How do you grip a protein surface that mixes charged side chains with exposed backbone? Water already serves those groups well, so a binder has to replace it with partners of the right charge, shape and reach. Here the surface belongs to an alpha/beta family hydrolase from Halomonas, and the binder is a nanobody. Every structure and binding effect below is computed rather than measured.

The target sequence: MVEELSRWCDILTHPHGGTPWLGGKSMGGRVASLLAAREKAAGLVLCGYPFHPPRRPDRLRLAHWPDIDCPTLVVQGSRDPFGTREEVEAYSLGERACVHWLEDGDHDWKPRRRSGRTQAKLIEEGAAAIAAFMKAHRVPQ

The starting nanobody: DVQLQASGGGSVQAGGSLRLSCVASQNVSSFGAVGWYRQVPGSQRERVALIRRNDNSYAGSVEGRFTISRDNAKNSIYLQMNNLKPEDSAVYYCRASSEDAYWGQGTQVTVSS

Modelled complex:
């Protein structure tokens, strides 16, 4: 699980006989979100979503998000230059989307040394958030 | 640059029907999603109906009364609205999207009691 998450999941799971969960890291997550906007998905997990290019907060990558109709989790470092906590908390992401913030993490979920946190701990926190989210939104048989 | 031209709005008595049309300047089949939204003054736009590759979806308040459809040959998106209620009064906007999104100019629907 940890090693699989460190590769930044592209497609998280194919429930037996069911609609898949989609996801990915950074631009792979953007591709997954575009697919979820055009096809039915059981859920969407985005690790370090690139809301905008660094230093270009006017170039938002959210135009397709209203077409996503599945539970959506963003796991984001609070200092991610593609979308910081302060920026993203002002966005309107829809009622089915939520963000789990990895405190002091950058785009790679790497915290600064002075934070007292490690990347390994943030990855563990992200993995736990993803597991809990998928459990909470599992489609009943 | 994609243009969407919405039409078909108007005034109707409660219980009546209207059909909205939206004509695109490009192939509607090239979009990943097409849909209709509505807005009452002072509120955010809300999704009414959406067509994606493998499903259609509707807001709970309109399900069973509204039907979205697409005619690729006419580059058009339709919203058939039956059993209209006063709370359906709004400006209706068509939308088409893939990586970018495009909106129609809106068409007013007014439903009288």
């Amino acid at each position: 699980m940890v090693e699989e998450l460190s590769r930044w999941c592209d497609i998280l799971t194919h429930p037996h006989g069911g609609t898949p969960w989609l996801g990915g890291k950074s631009m792979g997550g953007r591709v997954a979100s575009l697919l979820a906007a055009r096809e039915k998905a059981a859920g969407l997990v985005l690790c370090g979503y690139p809301f905008h290019p660094p230093r270009r907060p006017d170039r938002l990558r959210l135009a397709h998000w209203p077409d996503i109709d599945c539970p959506t989790l963003v796991v984001q470092g609070s200092r991610d230059p593609f979308g910081t906590r302060e920026e993203v908390e002002a966005y309107s992401l829809g009622e089915r989307a939520c963000v789990h913030w990895l405190e002091d993490g950058d785009h790679d979920w790497k915290p600064r040394r002075r934070s007292g946190r490690t990347q390994a701990k943030l990855i563990e926190e992200g993995a736990a958030a993803i597991a809990a989210f998928m459990k909470a939104h599992r489609v009943p048989q | 640059d994609v243009q969407l031209q919405a039409s078909g709005g108007g005034s109707v008595q409660a219980g009546g029907s209207l059909r909205l049309s939206c004509v695109a300047s490009q192939n509607v089949s090239s979009f990943g999603a097409v849909g209709w939204y509505r807005q009452v003054p002072g509120s955010q736009r809300e999704r009414v109906a959406l067509i994606r590759r493998n499903d259609n979806s509707y807001a709970g308040s309109v399900e069973g009364r509204f039907t979205i459809s697409r005619d690729n040959a006419k580059n058009s998106i339709y919203l058939q609205m039956n059993n209209l209620k006063p709370e359906d009064s709004a400006v209706y906007y068509c939308r088409a999207s893939s990586e970018d999104a495009y909106w129609g100019q809106g068409t007013q629907v007014t439903v009288s009691s």

Numbering runs sequentially along each chain, with no antibody scheme. The starting model centres on the target's Pro66, Asp67 and Asp69, with further contacts around Arg38 and Glu39. Each trial modifies the best design so far, called the template.

## Trial 1: positions 57 and 95

Does Ser57His + Arg95Gln raise predicted binding? No, it lowers it sharply. The binder's Arg95, in CDR3, forms a salt bridge with the target's Asp67, hydrogen-bonds to the Ala63 backbone and rests against Pro66. Ser57, in CDR2, only grazes the target's Asp69. The variant has no reliable docked position. Losing arginine's charge is the likelier cause, though histidine may contribute.

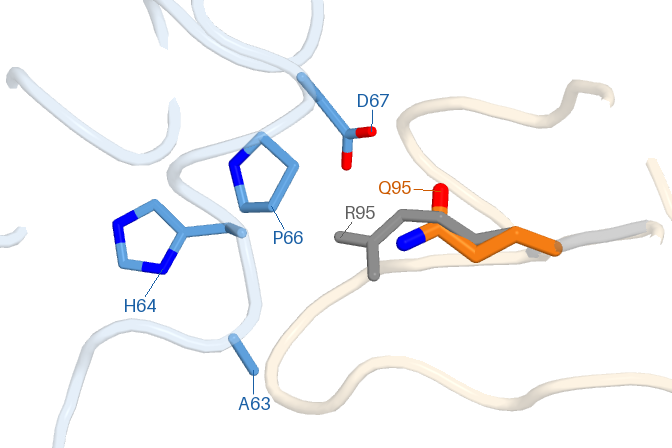
Arg95Gln laid onto the template's pose, with the old side chain gray, the new one orange, and target residues Ala63, His64, Pro66 and Asp67 blue. Dashes in these pictures mark polar contacts in a single prediction; some don't hold up in repeat predictions, and the text doesn't count them.

## Trial 2: position 95

What does Arg95Pro do to predicted affinity? It cuts it steeply, leaving the binding geometry uncertain. This substitution stands alone, so position 95 matters in its own right. Proline cannot pair with the target's Asp67, and its ring may also distort the base of CDR3.

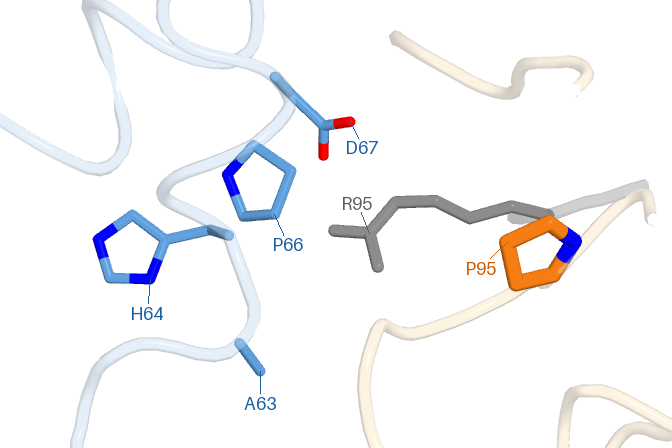
Arg95Pro laid onto the template's pose, beside target Ala63, His64, Pro66 and Asp67.

## Trial 3: position 55

Is Asp55Glu affinity-enhancing, affinity-reducing or neutral? The prediction is affinity-reducing. The binder's Asp55, in CDR2, just brushes the target's Lys40. Glutamate keeps the charge and adds reach, yet the complex no longer settles convincingly. So faint a contact does not explain the loss.

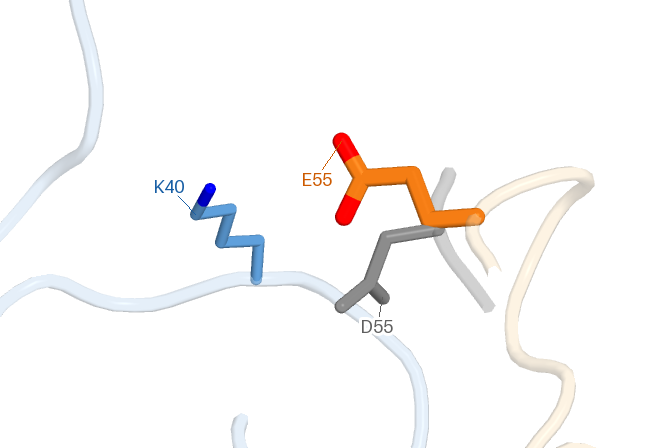
Asp55Glu near target Lys40.

## Trial 4: positions 53 and 54

Arg53Ile + Asn54Asp: good idea or bad for binding? Neither, as predicted binding holds steady. In CDR2, isoleucine gives up Arg53's salt bridge to the target's Glu39, but also removes a positive charge close to the target's Arg38. It packs against both and keeps the backbone-to-backbone hydrogen bond with Arg38.

Next door, Asn54 hardly meets the target, whereas Asp54 touches Glu39 and Lys40 and hydrogen-bonds to the Lys40 backbone. Gains and losses may cancel. The template stays unchanged.

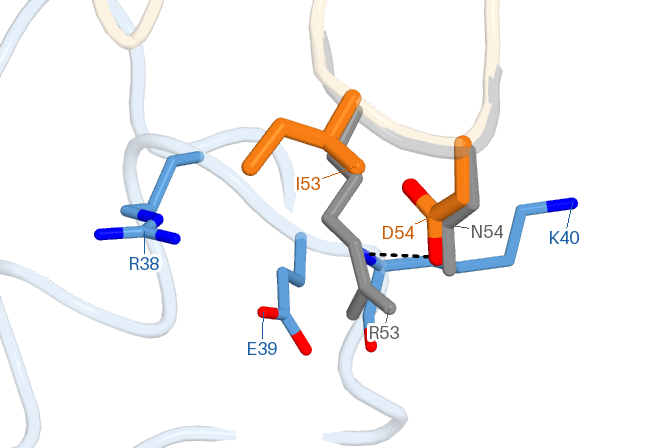
Arg53Ile + Asn54Asp with target Arg38, Glu39 and Lys40.

## Trial 5: positions 97 and 99

Would Ser97Asn + Glu99Asp compromise the binder's hold? Yes, badly, according to the prediction. In CDR3, Ser97 hydrogen-bonds to the target's Asp67, and Glu99 lies against the target's Leu34. The variant finds no dependable pose. Asparagine may place its donor poorly, or aspartate may be too short; the pair cannot tell us which.

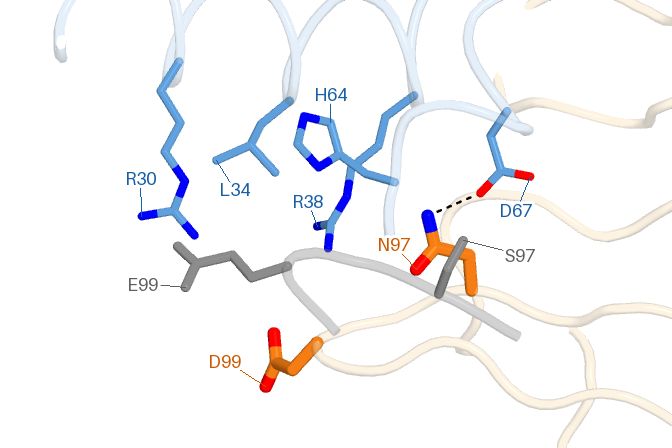
Ser97Asn + Glu99Asp with target Arg30, Leu34, Arg38, His64 and Asp67.

## Trial 6: position 33

Does Ala33Arg raise binding? No, it is predicted to fall a long way. The binder's Ala33, in CDR1, sits against the target's Asp67, which makes a positive charge look attractive. But that aspartate already has several binder residues around it, and the variant cannot be docked with confidence. Arginine probably lacks room.

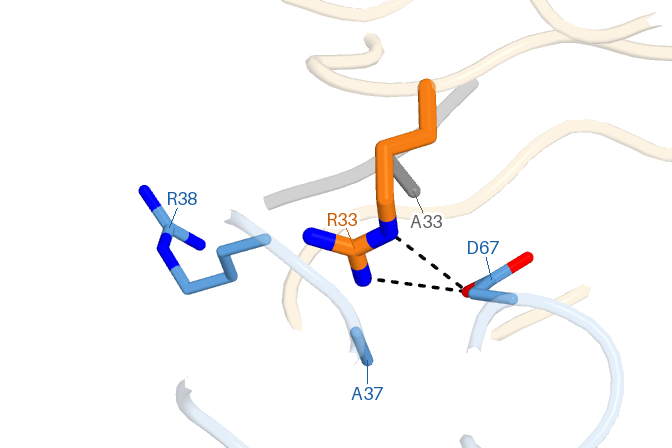
Ala33Arg near target Ala37, Arg38 and Asp67.

## Trial 7: positions 33 and 55

What does Ala33Trp + Asp55Ala do to affinity? The computed result is a large drop, with no clear binding mode. An indole ring replaces the methyl group touching the target's Asp67, while position 55 loses its acid near the target's Lys40. Crowding at 33 would fit again, although either substitution could be responsible.

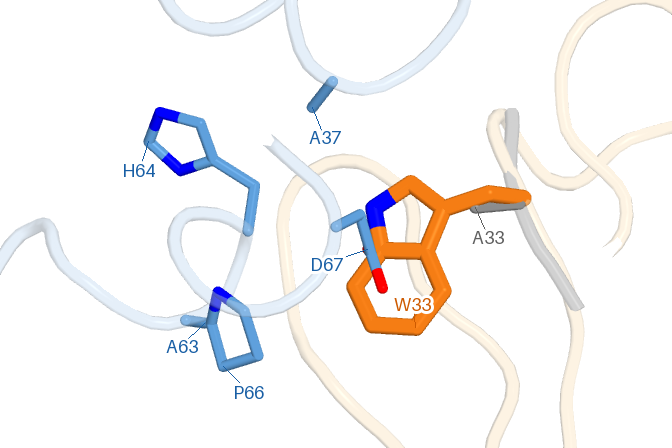
Ala33Trp laid onto the template's pose, among target Ala37, Ala63, His64, Pro66 and Asp67.

## Trial 8: positions 53 and 99

How should we classify Arg53Tyr + Glu99Trp? As strongly affinity-reducing in the model, which offers no trustworthy pose. Aromatic rings replace the arginine paired with the target's Glu39 and the glutamate touching the target's Leu34. Trial 4 suggests that this salt bridge is expendable, so ring bulk or the lost acid at 99 seems more likely to blame.

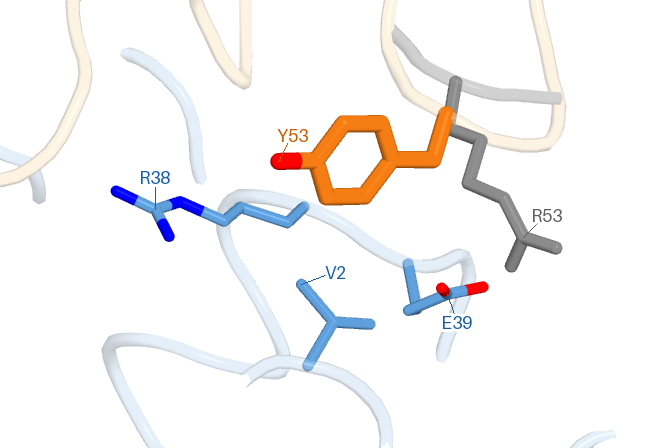
Arg53Tyr with target Val2, Arg38 and Glu39.

## Trial 9: positions 33 and 97

Is Ala33Val + Ser97Gly a good idea for binding? No, predicted binding drops, and the docking becomes uncertain. Both binder positions contact the target's Asp67. Valine adds a branch where space may be tight, and glycine removes a hydrogen-bonding hydroxyl. Their separate costs are unknown.

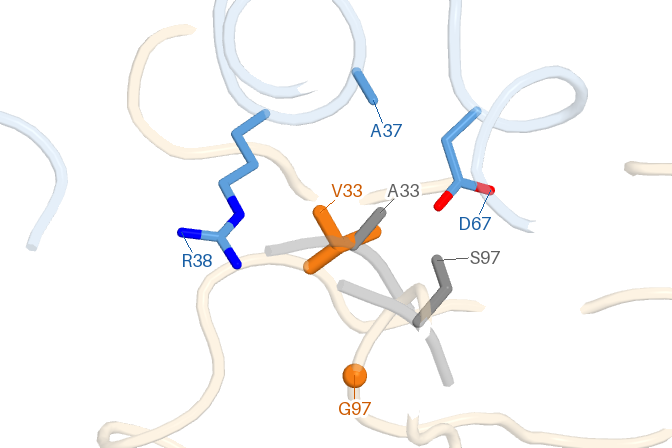
Ala33Val + Ser97Gly near target Ala37, Arg38 and Asp67.

## Trial 10: positions 32 and 101

Would Gly32Glu + Ala101Leu loosen the hold? Very likely, as the predicted loss is large. Gly32, in CDR1, skims the target's Ala37 and Arg38, while Ala101, in CDR3, lies against the target's Ala63. Glutamate could in principle pair with Arg38, but no convincing complex emerges. One or both larger side chains may obstruct a close approach.

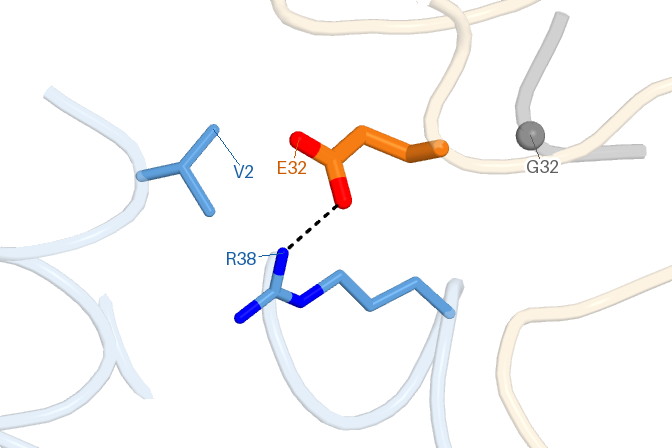
Gly32Glu near target Val2 and Arg38.

## Trial 11: position 52

Does Arg52His strengthen binding? No, it is predicted to weaken it greatly. The binder's Arg52, in CDR2, hydrogen-bonds to the backbone of the target's Ala36 and Asp67 and packs against Arg38. With histidine, the binder's placement is unresolved. A shorter, mostly neutral side chain presumably cannot bridge those two stretches of backbone.

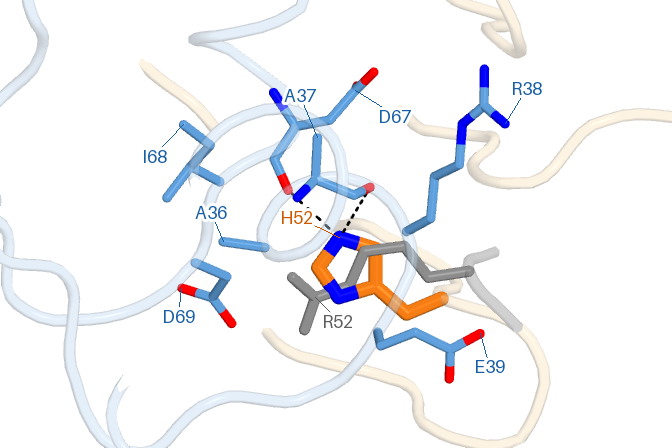
Arg52His beside target Ala36, Ala37, Arg38, Glu39, Asp67, Ile68 and Asp69.

## Trial 12: positions 34 and 97

What does Val34Met + Ser97Thr do to predicted affinity? It raises it substantially. Threonine keeps serine's hydrogen bond to the target's Asp67, and its extra methyl may steady the hydroxyl. The binder's position 34, in CDR1, has no consistent target contact as valine or methionine, so any effect there is probably indirect.

Elsewhere, the binder's Leu50 gains contact with the target's Asp69, its Asp55 comes near that same negative charge, and its Arg53 loses the backbone bond to Arg38. These shifts do not readily explain so large a gain, and neither substitution can take sole credit. Both enter the template.

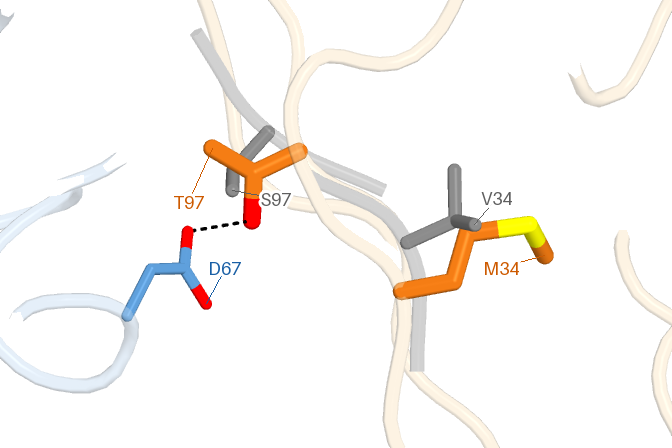
Val34Met + Ser97Thr, with target Asp67.

## Trial 13: position 57

Is Ser57Ile enhancing, reducing or neutral? It is predicted to enhance affinity. In the updated template, Ser57 hydrogen-bonds to the target's Asp69; isoleucine packs against that residue instead.

The binder's Arg53 regains its backbone bond to Arg38 and packs against Glu39, while the binder's Glu99 gains a salt bridge with the target's Arg30. Leu50 loses its touch on Asp69, and Asp55 no longer sits close to that like charge. The benefit may come from this reseating as much as from isoleucine's own contact. Ile57 is carried forward.

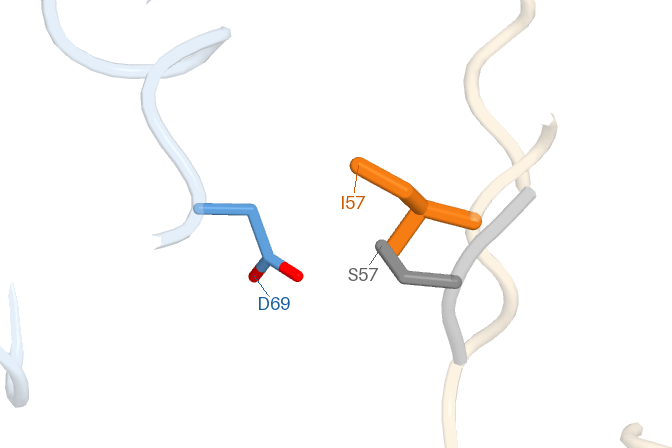
Ser57Ile beside target Asp69.

## Trial 14: positions 57 and 95

Ile57Met + Arg95Ser: good or bad for binding? Bad, with a steep predicted drop and no secure pose. Flexible methionine replaces the branched side chain against the target's Asp69, and serine lacks the charge and length of the arginine that engages Ala63, Pro66 and Asp67. Trials 1 and 2 point toward position 95, though methionine is not tested alone.

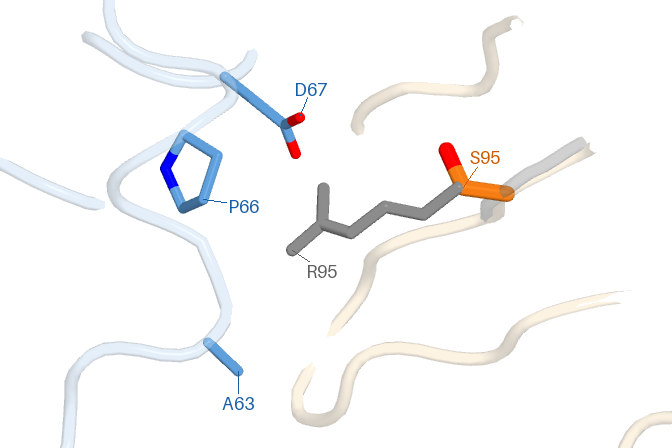
Arg95Ser laid onto the template's pose, near target Ala63, Pro66 and Asp67.

## Trial 15: position 54

Would Asn54Arg compromise the hold? Probably not, since predicted binding stays about level. The binder's Asn54 scarcely touches the target's Arg38 and Glu39, while arginine reaches the target's Asp10, packing against it and forming a salt bridge. A peripheral ion pair may barely repay the cost of shedding water. The template keeps Asn54.

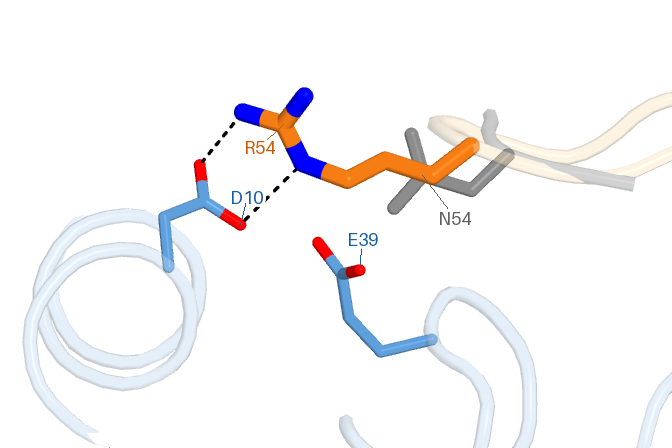
Asn54Arg with target Asp10 and Glu39.

## What this target wants

The best design comes from trial 13 and carries Val34Met + Ser57Ile + Ser97Thr. Its predicted binding is far better than the starting design's, though confidence in the modelled interface is only moderate.

Its sequence: DVQLQASGGGSVQAGGSLRLSCVASQNVSSFGAMGWYRQVPGSQRERVALIRRNDNIYAGSVEGRFTISRDNAKNSIYLQMNNLKPEDSAVYYCRATSEDAYWGQGTQVTVSS

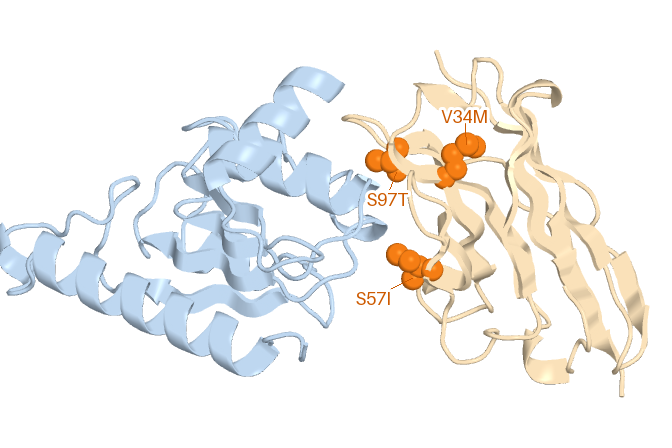
The final complex, with the target pale blue, the binder pale orange and the side chains that differ from the start as orange spheres.

The predictions favor a binder built around the target's Asp67. Arg95 supplies its salt bridge, Arg52 bonds to its backbone, and Ala33 and Leu50 pack against it. Position 97 appears to want a small hydroxyl side chain, best as threonine alongside Met34; in the final model it also touches the target's His64.

Around that core, the models favor branched, nonpolar Ile57 against the target's Asp69. They also retain framework Arg47, untested here, which pairs with Asp69 and bonds to the Pro66 backbone, and Glu99, which pairs with the target's Arg30. Positions 53 and 54 tolerate some change, without a predicted gain.

The predictions argue against replacing Arg52 or Arg95, enlarging Ala33 or lengthening Asp55. They also discourage added bulk at 32 and 101 and aromatics at 53 and 99, although that evidence comes only from paired substitutions.